Biochemist: This site poses an awkward chemical problem. The target offers a strand, M1 to D5, where greasy residues (M1, I2, V4) alternate with acids (E3, D5). Beside it lies a helix carrying R24, E25, D28, L29, T32 and F36. A binder has to cover grease without stranding charge. The target is a STAS/SEC14 domain-containing protein from Bradyrhizobium, and the binder is a nanobody, numbered straight along its chain.
Target: MIEVDADLEEGIVTARFRGAVTNREFIDLATTIANFGSVDRVLVYLDWVGIDRWAFSVPTAGGVNEWRRARKMIARAALVHQPRLNRQAAWLAAFLRKEGVKVRSWRPQNADAAATWLRIV
Starting nanobody: QVQLQESGGGTVQPGGSLKLSCSAAPEFLLNVITVGWFRQAPGQEREFVAGINLYAGSTYYADSVKGRFTISRDNAMNAVYLQMNSVKAEDTAVYYCAATKRIYGSDSEEPYAYWGQGTQVTVSS

Here is the predicted structure of the unmutated complex.
Amino acid sequence: MIEVDADLEEGIVTARFRGAVTNREFIDLATTIANFGSVDRVLVYLDWVGIDRWAFSVPTAGGVNEWRRARKMIARAALVHQPRLNRQAAWLAAFLRKEGVKVRSWRPQNADAAATWLRIV
Amino acid sequence: QVQLQESGGGTVQPGGSLKLSCSAAPEFLLNVITVGWFRQAPGQEREFVAGINLYAGSTYYADSVKGRFTISRDNAMNAVYLQMNSVKAEDTAVYYCAATKRIYGSDSEEPYAYWGQGTQVTVSS
């Protein structure tokens, strides 16, 4: 599942992944971010610490399309994850960077630094 | 606390229809992801009925109401509706509007931080 805390006044979206994450949940996150499109680009904090597994092996074509829409609305992304997710994190980071998103990955013990970095203008 | 306000409760005959409304200030709805309906009958725990993601438009239903109830939103009116069709005696309860920052259809009330005061729905002959 994905829990989201959206602070539209500060323009920050925090998404916490827990347990098994389905393709539908991952797409809904993208659509949620993309439909912030009436506001400035947002800062995104992706917390993968609580994820057990992805309930899908690769994003679907529909999911990629929704994430293409979403990445246009993202200025900066912090991605907090365990080393076992390095490949998935690298893929998402490369995907986001194609639209100029500033992306950094962080180990869980550095989550406070990630949050601080995300808020630096 | 932000004020969620339910309306539209009342008495309805079995098999009839009723529409509940949940409204809030526009700024509040911009700060939450999901609006949900919960219900509580006397002597029972409060249970999930339906939820809607305000940004993605995804809808979620408890099995007990699937095919009978429809959750929807009205962006212009800053309101979320619960259309109750084919109502049954077991639908008699106080219905609560609630809001959360969670994405997905949840049968748990735990993530819902904001609650209305409730509106009574009574299904009787």

Structural biologist: One caution: the structures are models, and every verdict on binding is computed from the modelled interface, not measured.

Biochemist: Then take N53W with I103V as the first candidate. N53 is in CDR2, I103 in CDR3. Ranked against the baseline, which is predicted to bind more strongly?

Structural biologist: The baseline is predicted to bind more strongly, so it stays. Its I103 pairs backbone to backbone with I2 and packs against V4, D28 and L29, while N53 only grazes T32. The model doesn't settle where W53 or V103 sits. Valine is smaller than isoleucine, so it may fill the greasy pocket less well, but the two swaps can't be separated.

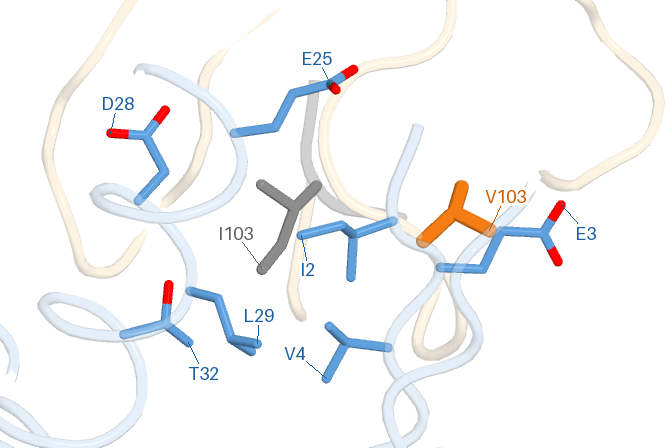
I103V laid onto the earlier design's pose, with the old side chain gray, the new one orange and target residues including I2, V4, D28 and L29 blue. Throughout, dashed lines are the polar contacts of just the one model drawn; some don't hold up in repeat predictions, and the text doesn't count them.

Biochemist: Next, two CDR1 swaps, L30Y and I33N. Does predicted binding get better or worse?

Structural biologist: Worse, most likely, and the baseline stands. There, L30 rests on the target's L8 and I33 on V4. The variant's own placement is uncertain, so its new contacts can't be read. Putting polar asparagine where isoleucine met V4 is a plausible cost, though L30Y came along with it.

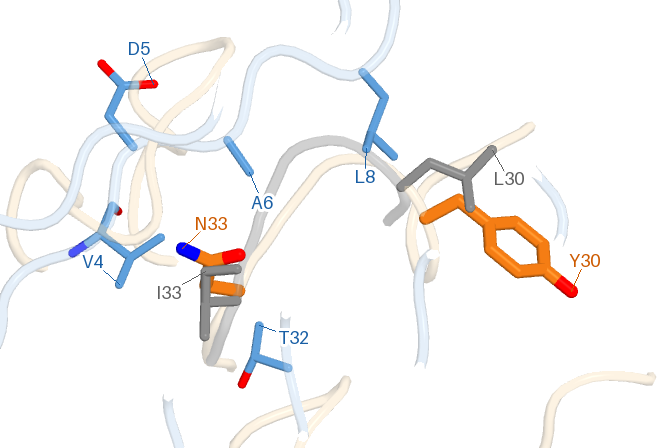
L30Y and I33N laid onto the earlier design's pose, near V4, A6 and L8 of the target.

Biochemist: What about N31Y in CDR1 with N53G in CDR2? Is that bad news for the binder?

Structural biologist: Yes, bad news by prediction, and the baseline is kept. Neither asparagine does much there: N31 brushes A6 and N53 brushes T32. With no reliable pose for the variant, the contacts don't explain the loss. Glycine does remove the side chain at 53, which may matter.

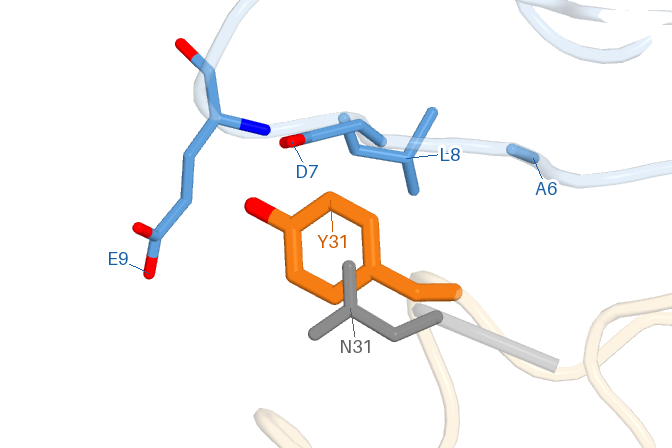
N31Y laid onto the earlier design's pose, with A6, D7, L8 and E9 of the target.

Biochemist: Now CDR3: K101S with R102L. K101 has a salt bridge with D5. Is this candidate expected to bind worse?

Structural biologist: No, far better, according to the model, and it becomes the baseline. S101 gives up the salt bridge but hydrogen-bonds to E3, and the backbone pairing with V4 survives. L102 touches M1 and E3, just as R102 did. Leucine is probably the better partner for greasy M1, though the swaps arrived together. Elsewhere, A56 now reaches D28 and I103 reaches E25.

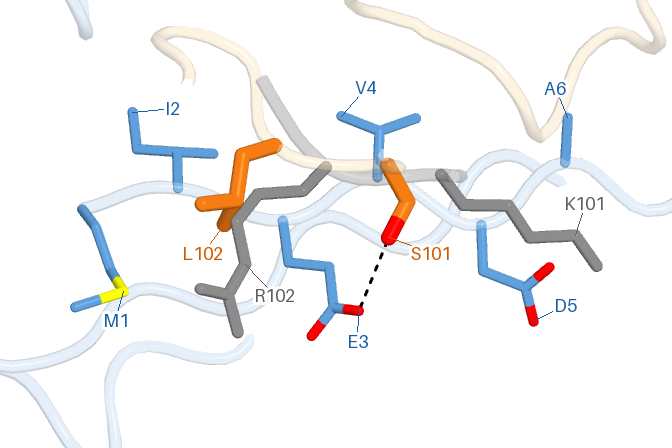
K101S and R102L beside the target strand, including M1, E3, V4 and D5.

Biochemist: The same two positions again, S101G and L102T. How does this candidate rank against the new baseline?

Structural biologist: The baseline is predicted to be far stronger, and it stays. G101 keeps the backbone pairing with V4 but loses the side-chain contacts with E3. T102 still touches E3 but no longer covers M1. L30 also lets go of L8, and I103 loses its packing on I2 and T32. New contacts from Y60 to D28 and Y104 to M1 don't make up for it. Both new side chains are smaller or more polar, which probably leaves the strand less well covered.

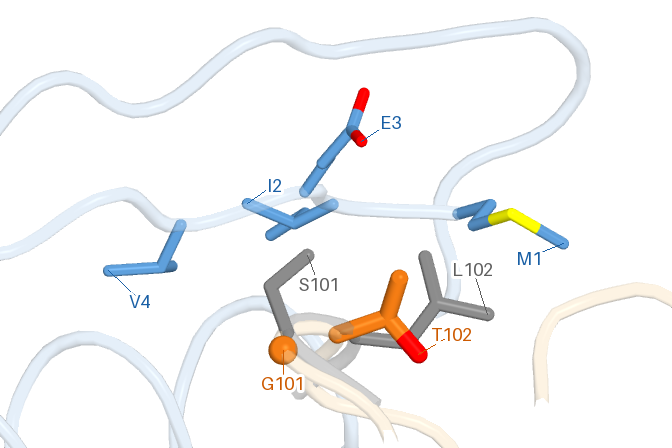
S101G and L102T beside M1, I2, E3 and V4 of the target.

Biochemist: S101R with Y104H, both in CDR3. Better or worse?

Structural biologist: Most likely neither; the two look about equal, so the baseline isn't replaced. R101 swaps the hydrogen bond to E3 for a salt bridge with D5 and keeps the backbone pairing with V4. H104 stays against R24 and E25, as Y104 did. L30 loses L8. The likeliest reading is that gains and losses cancel.

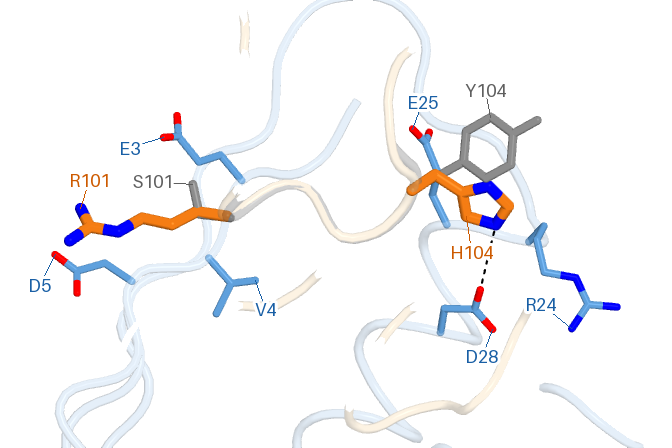
S101R and Y104H near E3, D5, R24 and E25 of the target.

Biochemist: Consider S58R, S101R and I103Y together. S58, in CDR2, hydrogen-bonds to D28. Is this bad news?

Structural biologist: Yes, very bad news, if the prediction holds; the baseline remains. No trustworthy pose comes with it, so what replaces the old contacts is unknown. R101 was tolerated in the previous candidate, so suspicion shifts to the other two. Tyrosine is bulkier than isoleucine and may not fit among I2, V4, L29 and T32, but that is only an inference.

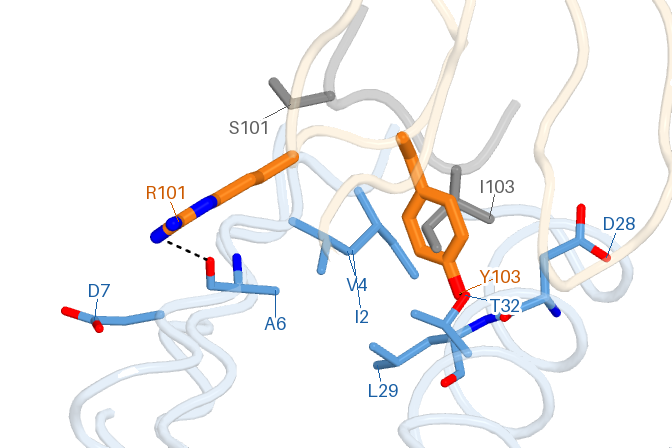
I103Y and S101R near target residues including I2, V4, D28 and L29.

Biochemist: Another triple: L30I, S58H and S101Y. Is it going to bind worse?

Structural biologist: Yes, much worse, as predicted, and it isn't carried forward. The baseline has L30 on L8, S58 bonded to D28 and S101 bonded to E3. The variant's arrangement is too uncertain to say which of these survive. Two small serines give way to much larger rings, so crowding is possible, but no single swap can be blamed.

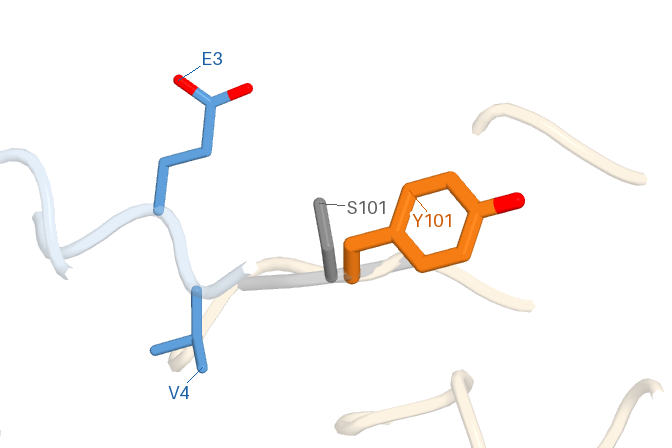
S101Y beside E3 and V4 of the target.

Biochemist: L102F with Y104R. One ring arrives and another leaves. Which is the stronger binder on prediction?

Structural biologist: The baseline, so it stays. F102 keeps M1 and E3 and adds I2, which looks like a gain on paper. R104 forms a salt bridge with D28 but loses E25 and sits close to R24. Two positive charges near each other are a likely penalty. S101 also loses its packing on E3.

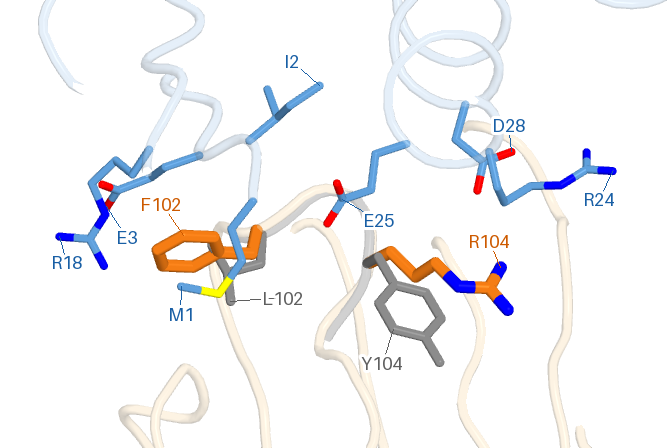
L102F and Y104R near target residues including M1, I2, R24 and D28.

Biochemist: L30F and I103R: does predicted binding improve or suffer?

Structural biologist: It suffers badly, most likely, and the baseline is unchanged. I103 touches I2, V4, E25, D28, L29 and T32, more of the target than any other residue swapped here. The model can't place the variant confidently. Arginine has acids within reach, but its charge probably sits poorly among I2, V4 and L29. L30F may contribute too.

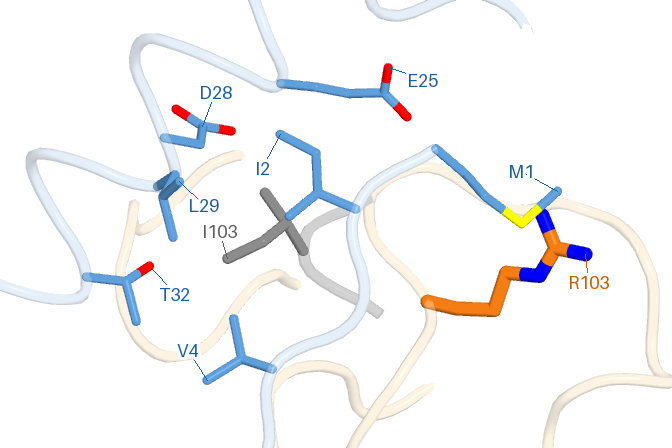
I103R laid onto the earlier design's pose, among target residues including I2, V4, D28 and L29.

Biochemist: L30R with P111D. P111 is in CDR3 but has no steady contact with the target. Bad news?

Structural biologist: No, good news: the model expects better binding, and this becomes the baseline. Oddly, R30 gives up the packing on L8 and only grazes A6, while D111 stays as remote as P111 was. The contacts don't explain the gain, and nothing shows which swap brings it.

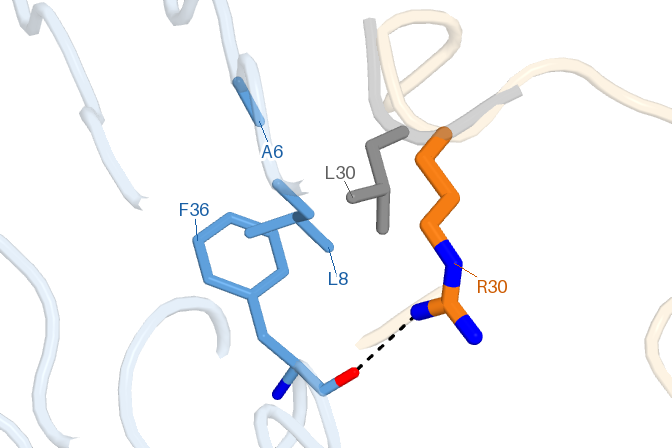
L30R near A6, L8 and F36 of the target.

Biochemist: N53H and T59V, both in CDR2. Is this candidate going to bind worse?

Structural biologist: Yes, far worse, by prediction, and the baseline holds. In it, N53 hydrogen-bonds to T32, and the backbone of T59 hydrogen-bonds to R24. Neither new residue is placed reliably. Histidine is larger than asparagine and may disturb the fit at T32, but T59V could equally be at fault.

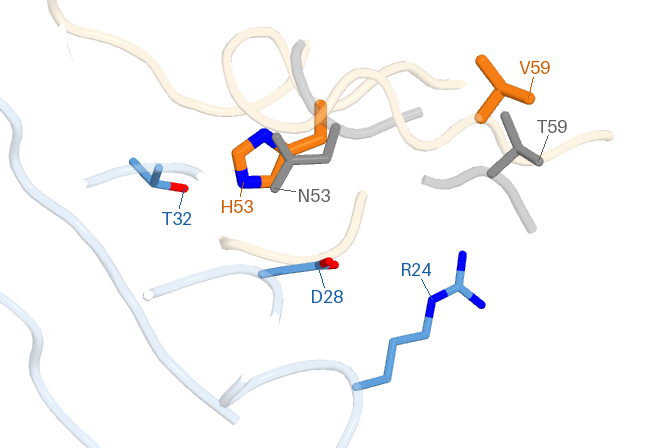
N53H and T59V near R24, D28 and T32 of the target.

Biochemist: N31I, S58A and L102K. The lysine would face E3. How does it rank?

Structural biologist: Far below the baseline in predicted strength, so it is dropped. K102 does form a salt bridge with E3, but it loses M1. A58 can't replace the side-chain hydrogen bond to D28 and merely grazes R24. I103 loses its backbone pairing with I2, and A56 loses D28. I33 does gain T32. The new salt bridge probably can't pay for all that.

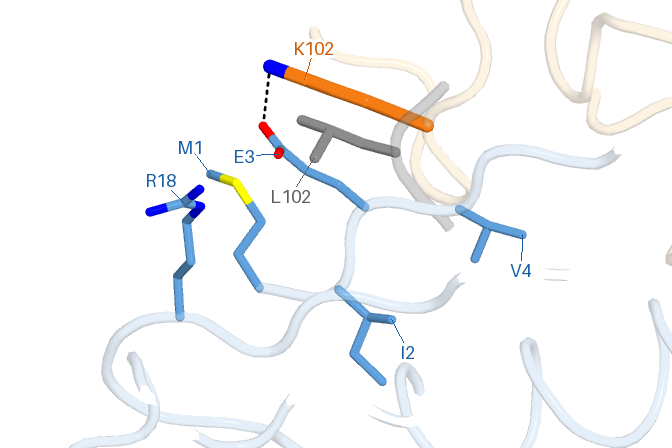
L102K near M1, I2, E3, V4 and R18 of the target.

Biochemist: R30K with L102G. The charge at 30 is kept. Better or worse?

Structural biologist: Much worse, most likely, and the baseline stays. R30 only grazes A6, whereas L102 covers M1 and E3. The pose is unreliable, but glycine has no side chain to cover anything, so L102G is the likelier culprit.

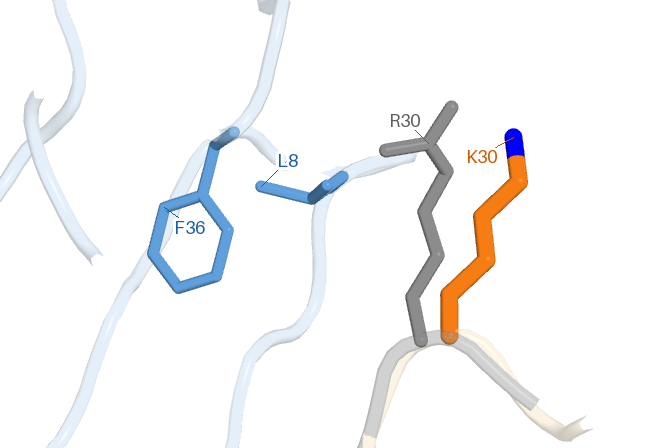
R30K laid onto the earlier design's pose, near L8 and F36 of the target.

Biochemist: R30W and S58H. Bad news for binding?

Structural biologist: Yes, predicted to be worse, with no change of baseline. W30 grazes A6 exactly as R30 did. H58 packs against D28 but now hydrogen-bonds to R24 instead. Losing the hydrogen bond to acidic D28 may be the poor trade, though W30 can't be cleared.

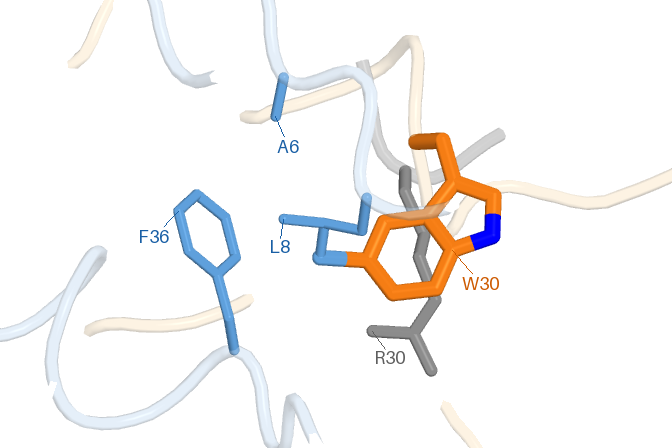
R30W near A6, L8 and F36 of the target.

Biochemist: T34S in CDR1 with G105P in CDR3. Neither position steadily touches the target. Does this candidate bind worse?

Structural biologist: No, better, on the model's account, and it becomes the baseline. S34 and P105 make no steady contact either, so the interface doesn't explain it. Proline restricts the backbone and might steady the loop, but that is a guess.

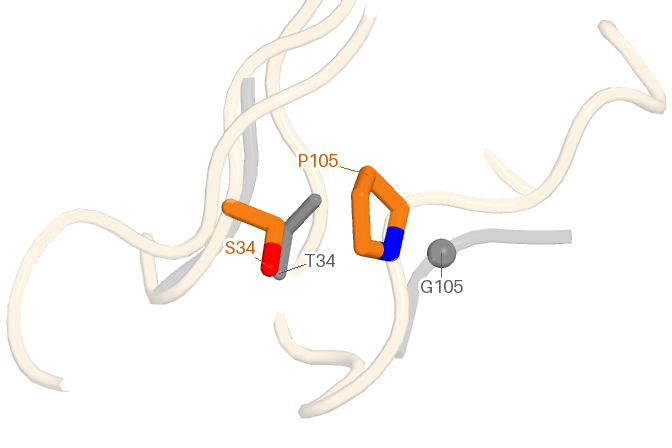
T34S and G105P, with no target residue close enough to be drawn.

Biochemist: S101K, Y104K and D107E, all in CDR3. S101K restores the starting residue. Which is predicted to be stronger?

Structural biologist: The variant, and it is carried forward. K101 trades the E3 contacts for a salt bridge with D5 and keeps the backbone pairing with V4. K104 still packs on E25, as Y104 did, and E107 has no steady contact, like D107. I33 gains T32, but R30 loses its salt bridges with D5 and D7. Positive lysines beside D5 and E25 are a reasonable explanation, not a proven one.

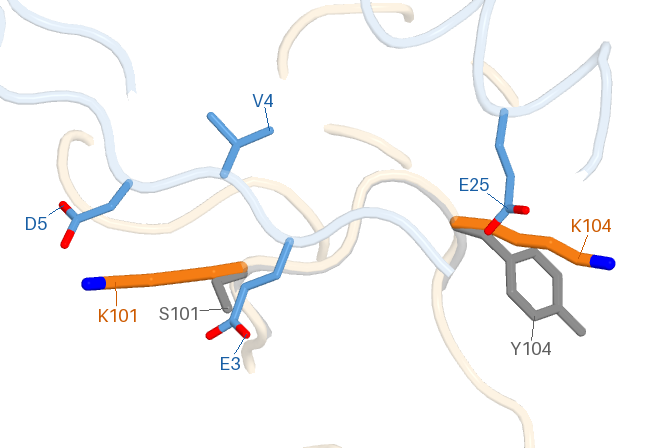
S101K and Y104K near E3, V4, D5 and E25 of the target.

Biochemist: So which design is the overall best?

Structural biologist: This one. It is predicted to bind far more strongly than the start, with a confidently modelled interface.
Final design: QVQLQESGGGTVQPGGSLKLSCSAAPEFLRNVISVGWFRQAPGQEREFVAGINLYAGSTYYADSVKGRFTISRDNAMNAVYLQMNSVKAEDTAVYYCAATKLIKPSESEEDYAYWGQGTQVTVSS

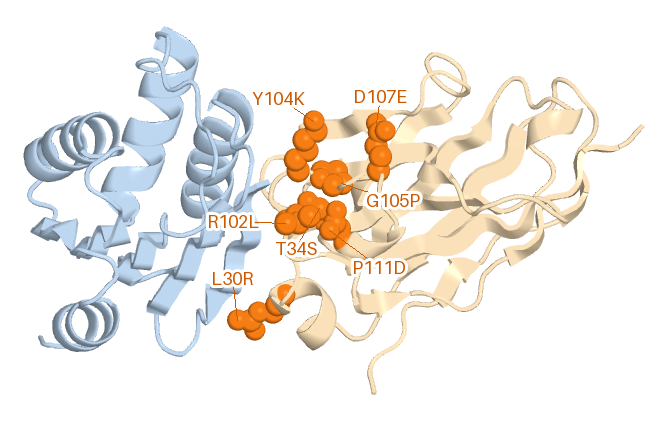
The whole final complex, target pale blue and binder pale orange, with side chains that differ from the start as orange spheres.

Biochemist: What does this target want from a binder, then?

Structural biologist: The predictions favor a greasy core with polar and positive residues around it. At 103, keep isoleucine: valine, tyrosine and arginine all appear in losing candidates. At 102, leucine is favored over M1 and E3. Threonine, glycine, lysine and phenylalanine all lost, always alongside other swaps. I33 also looks worth keeping, against V4, T32 and F36.

Biochemist: And the polar rim?

Structural biologist: S58 should stay small and able to hydrogen-bond to D28; arginine, histidine and alanine all came with losses. N53 suits T32, and tryptophan, glycine and histidine fared poorly in company. Y55, A56 and Y60 were never swapped, and they hold T31, T32, N35, F36 and D28 in the final model. Position 101 is more forgiving: serine, arginine and lysine can all work, the last two by reaching D5. At 104, lysine, tyrosine and histidine are acceptable, but arginine near R24 is a risk.

Biochemist: What stays open?

Structural biologist: Position 30. Arginine is in the best design, but its benefit was never isolated, and lysine and tryptophan there came with losses. T34S, G105P, D107E and P111D lie off the interface, so their roles are unexplained. Above all, avoid charge or extra bulk at 103, and don't give up the cover over M1 for one more salt bridge.